Scientist: The target is YceD, the large ribosomal RNA subunit accumulation protein from Pseudomonadota, or possibly one domain of it. What is the site like?

Colleague: It spans helices, strands and loops, mixing leucines with charged, mostly acidic residues. All structures and outcomes here are computed predictions, not measurements.

Scientist: The target sequence is: MIENVPEWLDTWRMVAARGCFGGRIHLTKMKRLGDALLDTEGECTYVLEFGHDEGLQIAYVALTVEAQLPLECQRSLQRFLLPVRVSQRMGLIRNEAEESALPPDYEVLLVPANGMLRPVDLVEDELLLAIPLVPVALDTEAVETKWPPTDQETNKTNPFAVLASFKRQ

The starting minibinder is: GLPGISEEMYQAILAEFDGLPEELKQEFIARAANYAKFLRDDEESNYILFIRLADRMIKEYREAQGQ

Predicted structure:
């Protein structure tokens, strides 16, 4: 595995070679993503594995991305890190008309006419797709509405949150 | 429409939601509009990005329904 991947890859040569690359990308290098984040502190890791499915005659790349994305929680307005772990096998197509020929378990990746792909663009698209419309810090139990906060000074922990967490492990 | 793709492309994406709950389609539209700030210059790449979004949303919905 090559950790310092060239900025540009020749896609079809990588498929033929069954190339496997991995690396780290600072979030500051992904400008479109940066506009969606609270800040760009940190980096992500990725792996690209090129191959060809002989049975289906599909050239593909398998992309794995792991990141912690700085976002603003829309409930608390506090900064939090959204964990992202994505693994996708993407069918390599030359034009949009080929998208319908891919099996449903393949994602689609459009290869430019010159055959050159930037790993940073692939990773950036994956991370953008992972950001929810309304980011909320990961608390798997809903915070129940407190009893009337002005009329009753009952500060109780949400028993459903505890039970749900215990049962849903 | 959505910025960055033709109306024909947009309608083709919306057709993927045929037979699915209207609120899922409306959620797609809201998410896709948010991506307008992050589009590339080329129409085919934007179309592919929106297709990927739609496919992921539909897959997640079906998994939540127990397939």
């Amino acid at each position: 595995m090559i950790e310092n991947v060239p900025e540009w890859l020749d896609t079809w040569r990588m498929v033929a070679a069954r190339g496997c690359f991995g690396g780290r990308i600072h979030l500051t290098k992904m400008k479109r993503l940066g506009d969606a984040l609270l800040d760009t502190e940190g980096e992500c890791t990725y792996v690209l594995e090129f191959g060809h499915d002989e049975g289906l005659q599909i050239a593909y790349v398998a992309l794995t991305v792991e990141a912690q994305l700085p976002l603003e929680c829309q409930r608390s307005l506090q900064r939090f890190l959204l964990p992202v772990r994505v693994s996708q096998r993407m069918g390599l197509i030359r034009n949009e008309a080929e998208e319908s020929a891919l099996p449903p378990d393949y994602e689609v990746l459009l290869v430019p006419a010159n055959g050159m792909l930037r790993p940073v663009d692939l990773v950036e698209d994956e991370l953008l797709l992972a950001i929810p419309l309304v980011p909320v810090a990961l608390d798997t139990e809903a915070v129940e509405t407190k009893w009337p906060p002005t009329d009753q000074e009952t500060n109780k922990t949400n028993p459903f949150a505890v039970l749900a967490s215990f049962k849903r492990q | 429409g959505l910025p960055g793709i033709s109306e024909e492309m947009y309608q083709a994406i919306l057709a993927e939601f045929d037979g699915l709950p209207e609120e899922l389609k409306q959620e797609f539209i809201a998410r896709a509009a948010n991506y307008a700030k992050f589009l590339r210059d080329d129409e085919e790449s934007n179309y592919i990005l929106f297709i990927r979004l739609a496919d992921r949303m539909i897959k997640e919905y079906r998994e939540a329904q127990g397939q």

Each design changes the reference, meaning the best so far. Binder Arg56, in helix 3, forms salt bridges with target Glu107 and Glu126 and rests against Leu129. Does R56A impair binding?

Colleague: Yes, predicted binding is severely impaired. Alanine makes no steady contact, and the binder shifts position. This acidic patch probably needs a long, positive side chain.

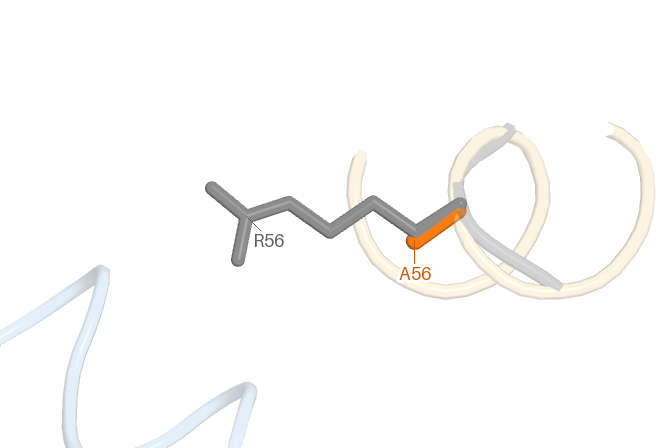
R56A, with the old binder overlaid on the new pose, the old side chain gray and the new orange; target residues, otherwise blue, are too distant to appear. The close-ups each come from a single predicted structure, whose polar contacts are dashed; the description keeps to bonds found in a majority of the models.

Scientist: Binder Ser45, in helix 3, has no steady target contact. Following S45Q, how does the binder compare with the reference?

Colleague: It is predicted to bind far better and becomes the reference. Glutamine lies against target Leu110 and hydrogen-bonds to its backbone, apparently spanning a gap that serine cannot.

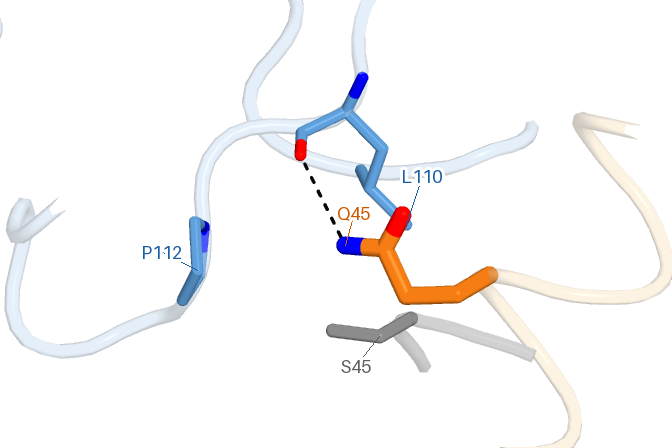
S45Q with target Leu110 and Pro112.

Scientist: Binder Arg40, in a loop, pairs with target Asp125 but sits near the similarly charged Arg32. Is R40Y predicted to be an improvement?

Colleague: No, a step backward. Tyrosine touches and hydrogen-bonds to both target residues, but that seemingly cannot replace the salt bridge.

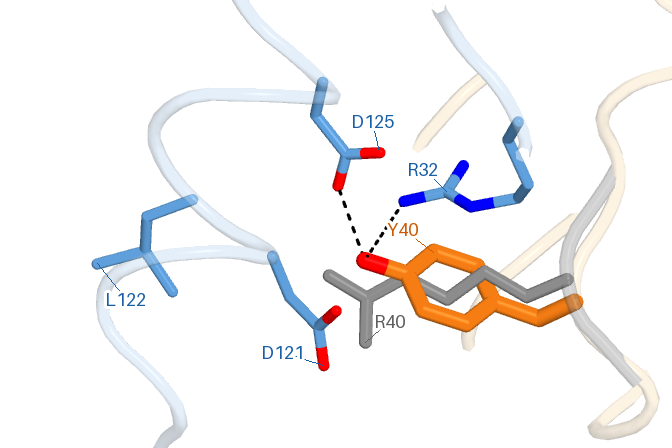
R40Y with target Arg32, Asp121, Leu122 and Asp125.

Scientist: Binder Glu44, in helix 3, lies against target Glu96, acid beside acid. What consequence does E44R have?

Colleague: Essentially none for predicted binding. Arginine forms a salt bridge with target Glu96, touches Leu110 and hydrogen-bonds to the Arg94 backbone. These contacts leave the tie unexplained, and a tie keeps the existing reference.

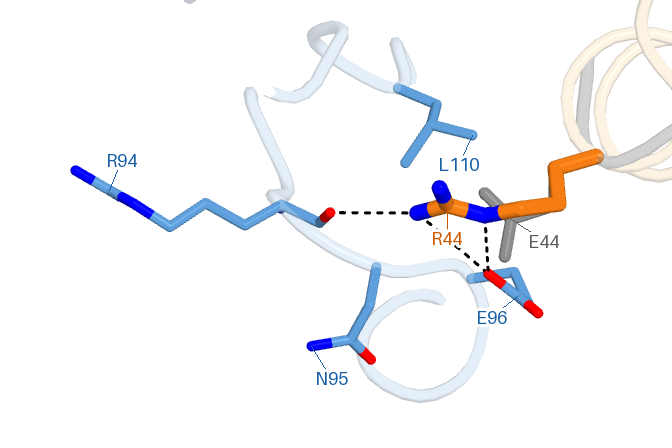
E44R with target Arg94, Glu96 and Leu110.

Scientist: In the current reference, binder Arg56 hydrogen-bonds to target Gln88 as well as engaging Glu107, Glu126 and Leu129. Is R56H better, worse or a tie?

Colleague: Worse, by prediction. Histidine touches and hydrogen-bonds to target Glu107, but the salt bridges disappear and the pose moves. Shorter and mostly neutral, it likely shares alanine's lack of reach and charge.

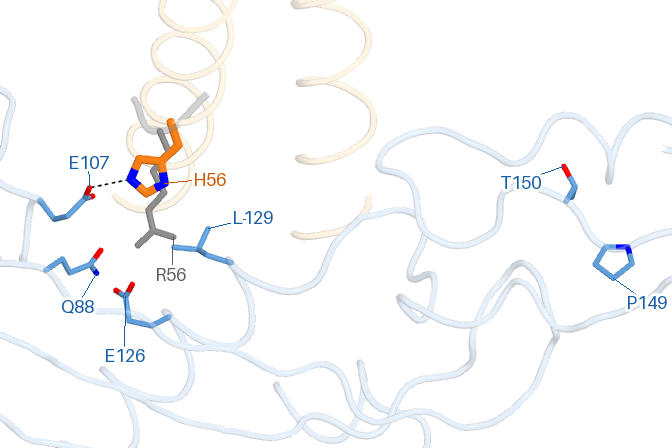
R56H with target Gln88, Glu107, Glu126 and Leu129.

Scientist: Binder Asn34, in helix 2, rests on target Leu133. Does N34M impair binding?

Colleague: No, predicted binding is left intact. Methionine meets the same leucine, and its greater hydrophobicity brings no evident advantage.

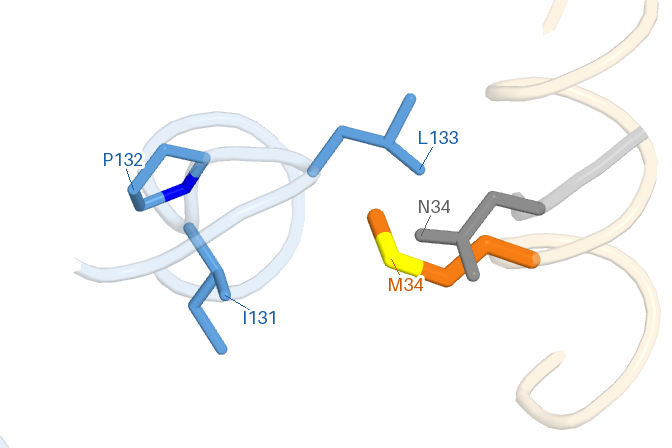
N34M with target Ile131, Pro132 and Leu133.

Scientist: Binder Glu60, in helix 3, touches target Phe160. Following E60T, how does the design compare?

Colleague: It is expected to bind comparably. Threonine has no lasting target contact, suggesting that touching the phenylalanine contributes little.

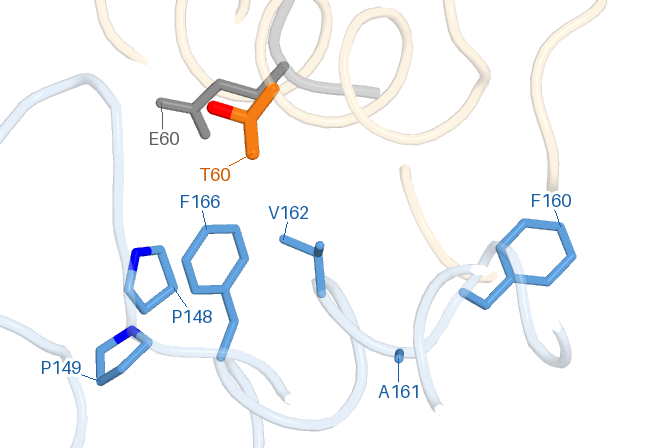
E60T with target Pro148, Pro149, Phe160 and nearby residues.

Scientist: Binder Glu16, in helix 1, has no steady target contact in the reference. Is E16R predicted to be an improvement?

Colleague: Yes, an improvement, and it is carried forward. Arginine forms a salt bridge with target Glu99. Replacing an acid with a longer, positive side chain probably lets helix 1 use this acidic surface.

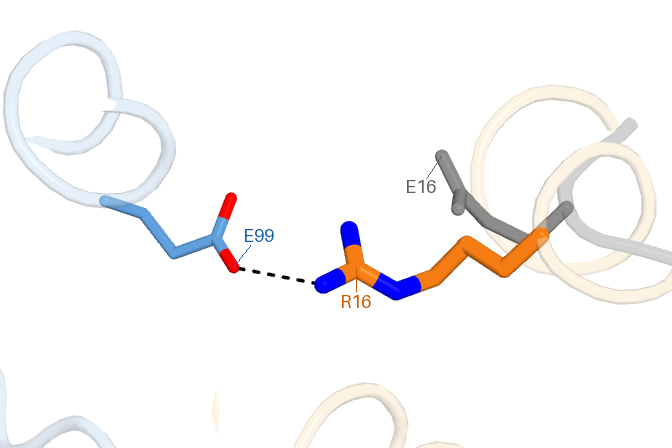
E16R with target Glu99.

Scientist: Binder Ala12, a turn away in helix 1, also lacks a steady target contact. What consequence does A12R have?

Colleague: Predicted binding is about unchanged. Arginine pairs with target Glu96, but the attraction may only repay the cost of shedding water and restraining a flexible side chain.

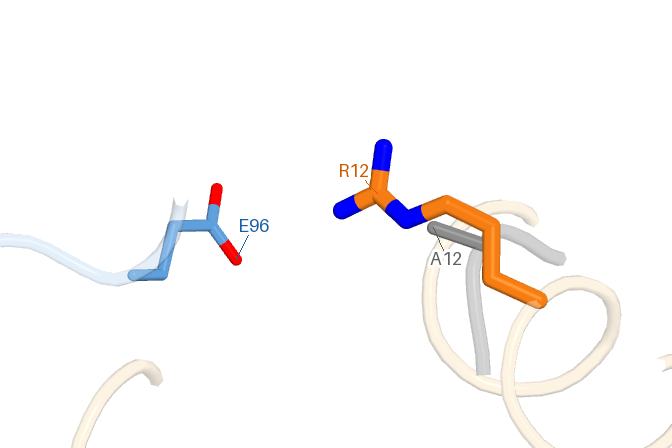
A12R with target Glu96.

Scientist: Binder Arg52, in helix 3, forms salt bridges with target Glu107 and Glu126 and touches Val108. Would you tag R52E better, worse or a tie?

Colleague: Worse, in the prediction. Glutamate touches target Val108 and hydrogen-bonds to its backbone, but also presses a negative charge against Glu107. Trading attraction for repulsion is the likely cost.

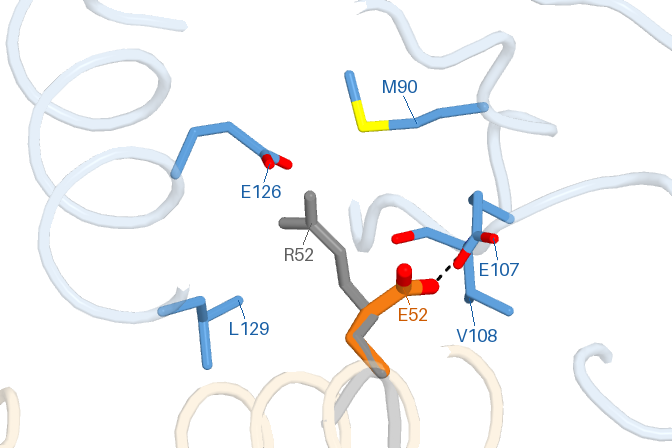
R52E with target Glu107, Val108 and Glu126.

Scientist: Binder Arg40 now touches target Asp121 while pairing with Asp125 near Arg32. Does R40K impair binding?

Colleague: No, modelled binding holds at about the same level. Lysine keeps the salt bridge to target Asp125 and leans on Arg32. Taken with tyrosine's result, this suggests that positive charge matters more here than exact shape.

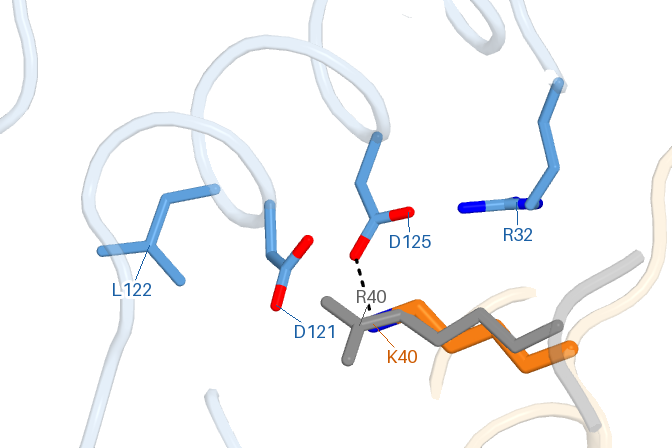
R40K with target Arg32, Asp121 and Asp125.

Scientist: Binder Arg31, in helix 2, lies against target Leu133 and hydrogen-bonds to the Leu129 backbone. How does R31I compare with the reference?

Colleague: It is predicted to bind worse. Isoleucine only grazes target Leu133, and its side chain cannot hydrogen-bond. Binder Tyr35 picks up a bond to the same backbone, apparently without making up for arginine's lost reach.

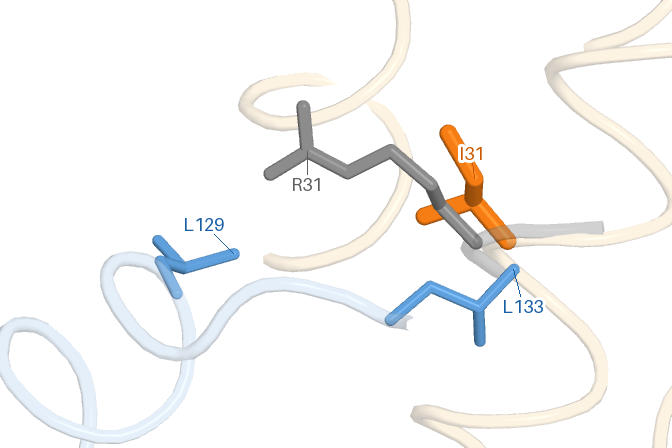
R31I with target Leu129 and Leu133.

Scientist: Binder Glu44 still sits near the negative charge of target Glu96. Is E44D predicted to be an improvement?

Colleague: No, roughly equal. Aspartate is shorter but remains near that glutamate, so any repulsion presumably persists.

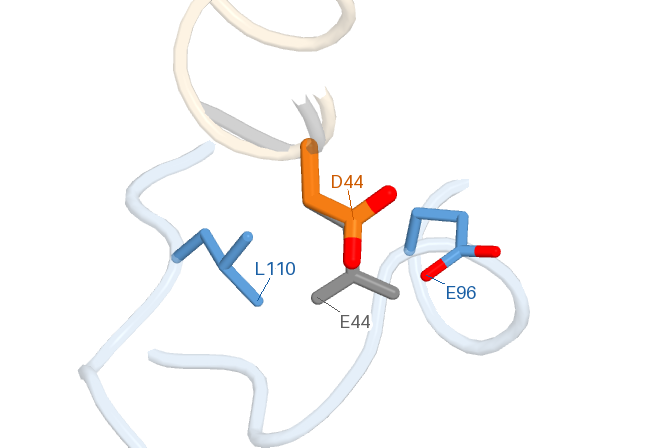
E44D with target Glu96 and Leu110, the old binder overlaid on the new pose.

Scientist: Binder Tyr35, in helix 2, sits against target Leu128 and Leu129. What consequence does Y35L have?

Colleague: Predicted binding becomes stronger, making this the reference. Leucine itself only brushes those residues. Elsewhere, binder Arg40 gains a salt bridge to target Asp121, and binder Leu49 and Arg56 settle against target Leu129, though binder Arg52 leaves target Val108. The smaller side chain may let its neighbours fit better.

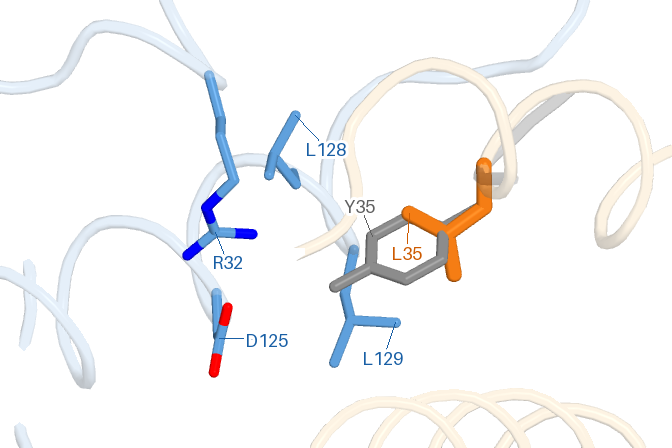
Y35L with target Arg32, Asp125, Leu128 and Leu129.

Scientist: Binder Ile51, in helix 3, makes only glancing contact with target Glu99 and Val108. Is I51T better, worse or a tie?

Colleague: A predicted tie. Threonine just skims target Glu99, so this position seems peripheral.

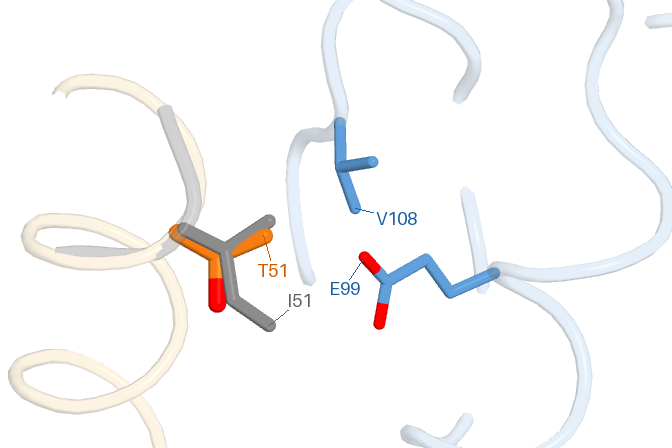
I51T with target Glu99 and Val108.

Scientist: Binder Met9, in helix 1, scarcely reaches target Glu96. Does M9R impair binding?

Colleague: No, computed binding stays about level. Arginine forms a salt bridge with target Glu96, but as at binder positions 12 and 44, that pairing brings no clear benefit.

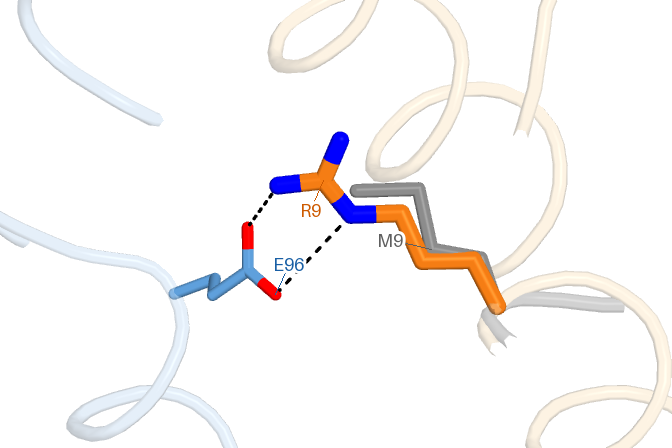
M9R with target Glu96.

Scientist: Binder Gln45 rests on target Leu110 and hydrogen-bonds to its backbone. Following Q45L, how does the design compare?

Colleague: It is predicted to bind comparably. Leucine keeps the packing without the hydrogen bond. Glutamine's advantage over serine may therefore lie mainly in reaching target Leu110, or leucine's hydrophobicity may offset the missing bond.

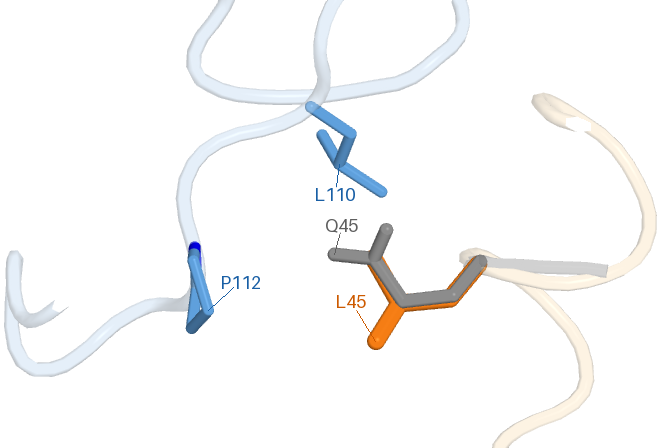
Q45L with target Leu110 and Pro112.

Scientist: Binder Leu53, in helix 3, contacts target Leu129. Is L53M predicted to be an improvement?

Colleague: No, about equal. Methionine covers the same leucine, so either hydrophobic side chain appears adequate.

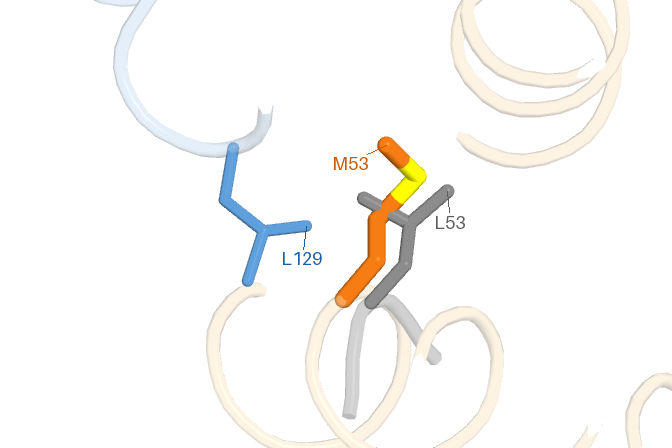
L53M with target Leu129.

Scientist: With Y35L in the reference, binder Glu44 remains close to target Glu96. What consequence does E44D have in this setting?

Colleague: None to speak of for predicted binding. Aspartate lightly touches target Glu96 and Leu110, consistent with a tolerant position.

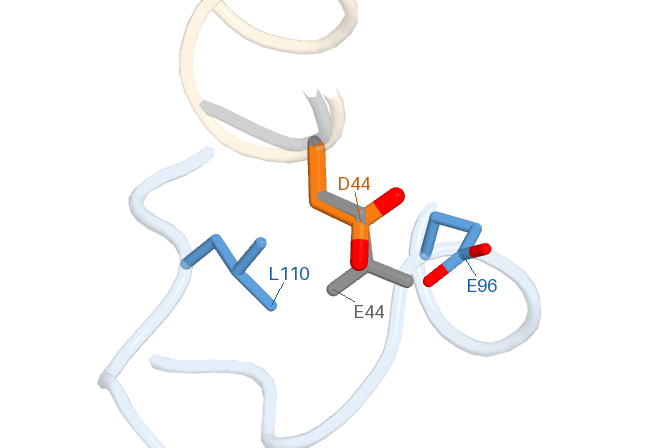
E44D with target Glu96 and Leu110.

Scientist: Which design is best overall?

Colleague: E16R/Y35L/S45Q, which is predicted to bind far better than the start, with a confidently modelled interface. Its sequence is: GLPGISEEMYQAILARFDGLPEELKQEFIARAANLAKFLRDDEEQNYILFIRLADRMIKEYREAQGQ

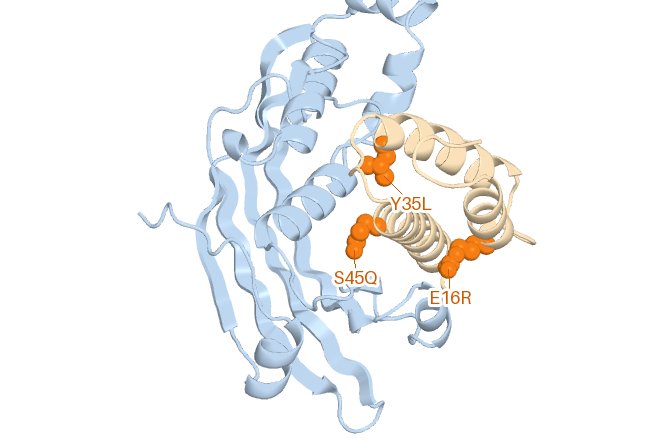
The final complex, with the target pale blue, the binder pale orange and side chains that differ from the start as orange spheres.

Scientist: What does this target want from a binder?

Colleague: The predictions favor long, positive side chains facing particular acids: binder Arg52 and Arg56 at target Glu107 and Glu126, binder Arg16 at target Glu99, and arginine or lysine at binder position 40 beside target Asp125. Pairing with target Glu96 adds little.

They also favor covering the target's hydrophobic residues. Glutamine or leucine at binder position 45 reaches target Leu110, Arg31 of the binder reaches target Leu133, and leucine or methionine at binder position 53 meets target Leu129. At binder position 35, leucine is preferred to the bulkier tyrosine. Binder Phe38, Tyr47, Ile48 and Leu49 also line the modelled interface, although no design tests them, while binder positions 9, 12, 34, 44, 51 and 60 tolerate the changes tried.

On the binder, the predictions weigh against a short or neutral residue at 56, an acid at 52, tyrosine at 40, isoleucine at 31 and a side chain as small as serine at 45.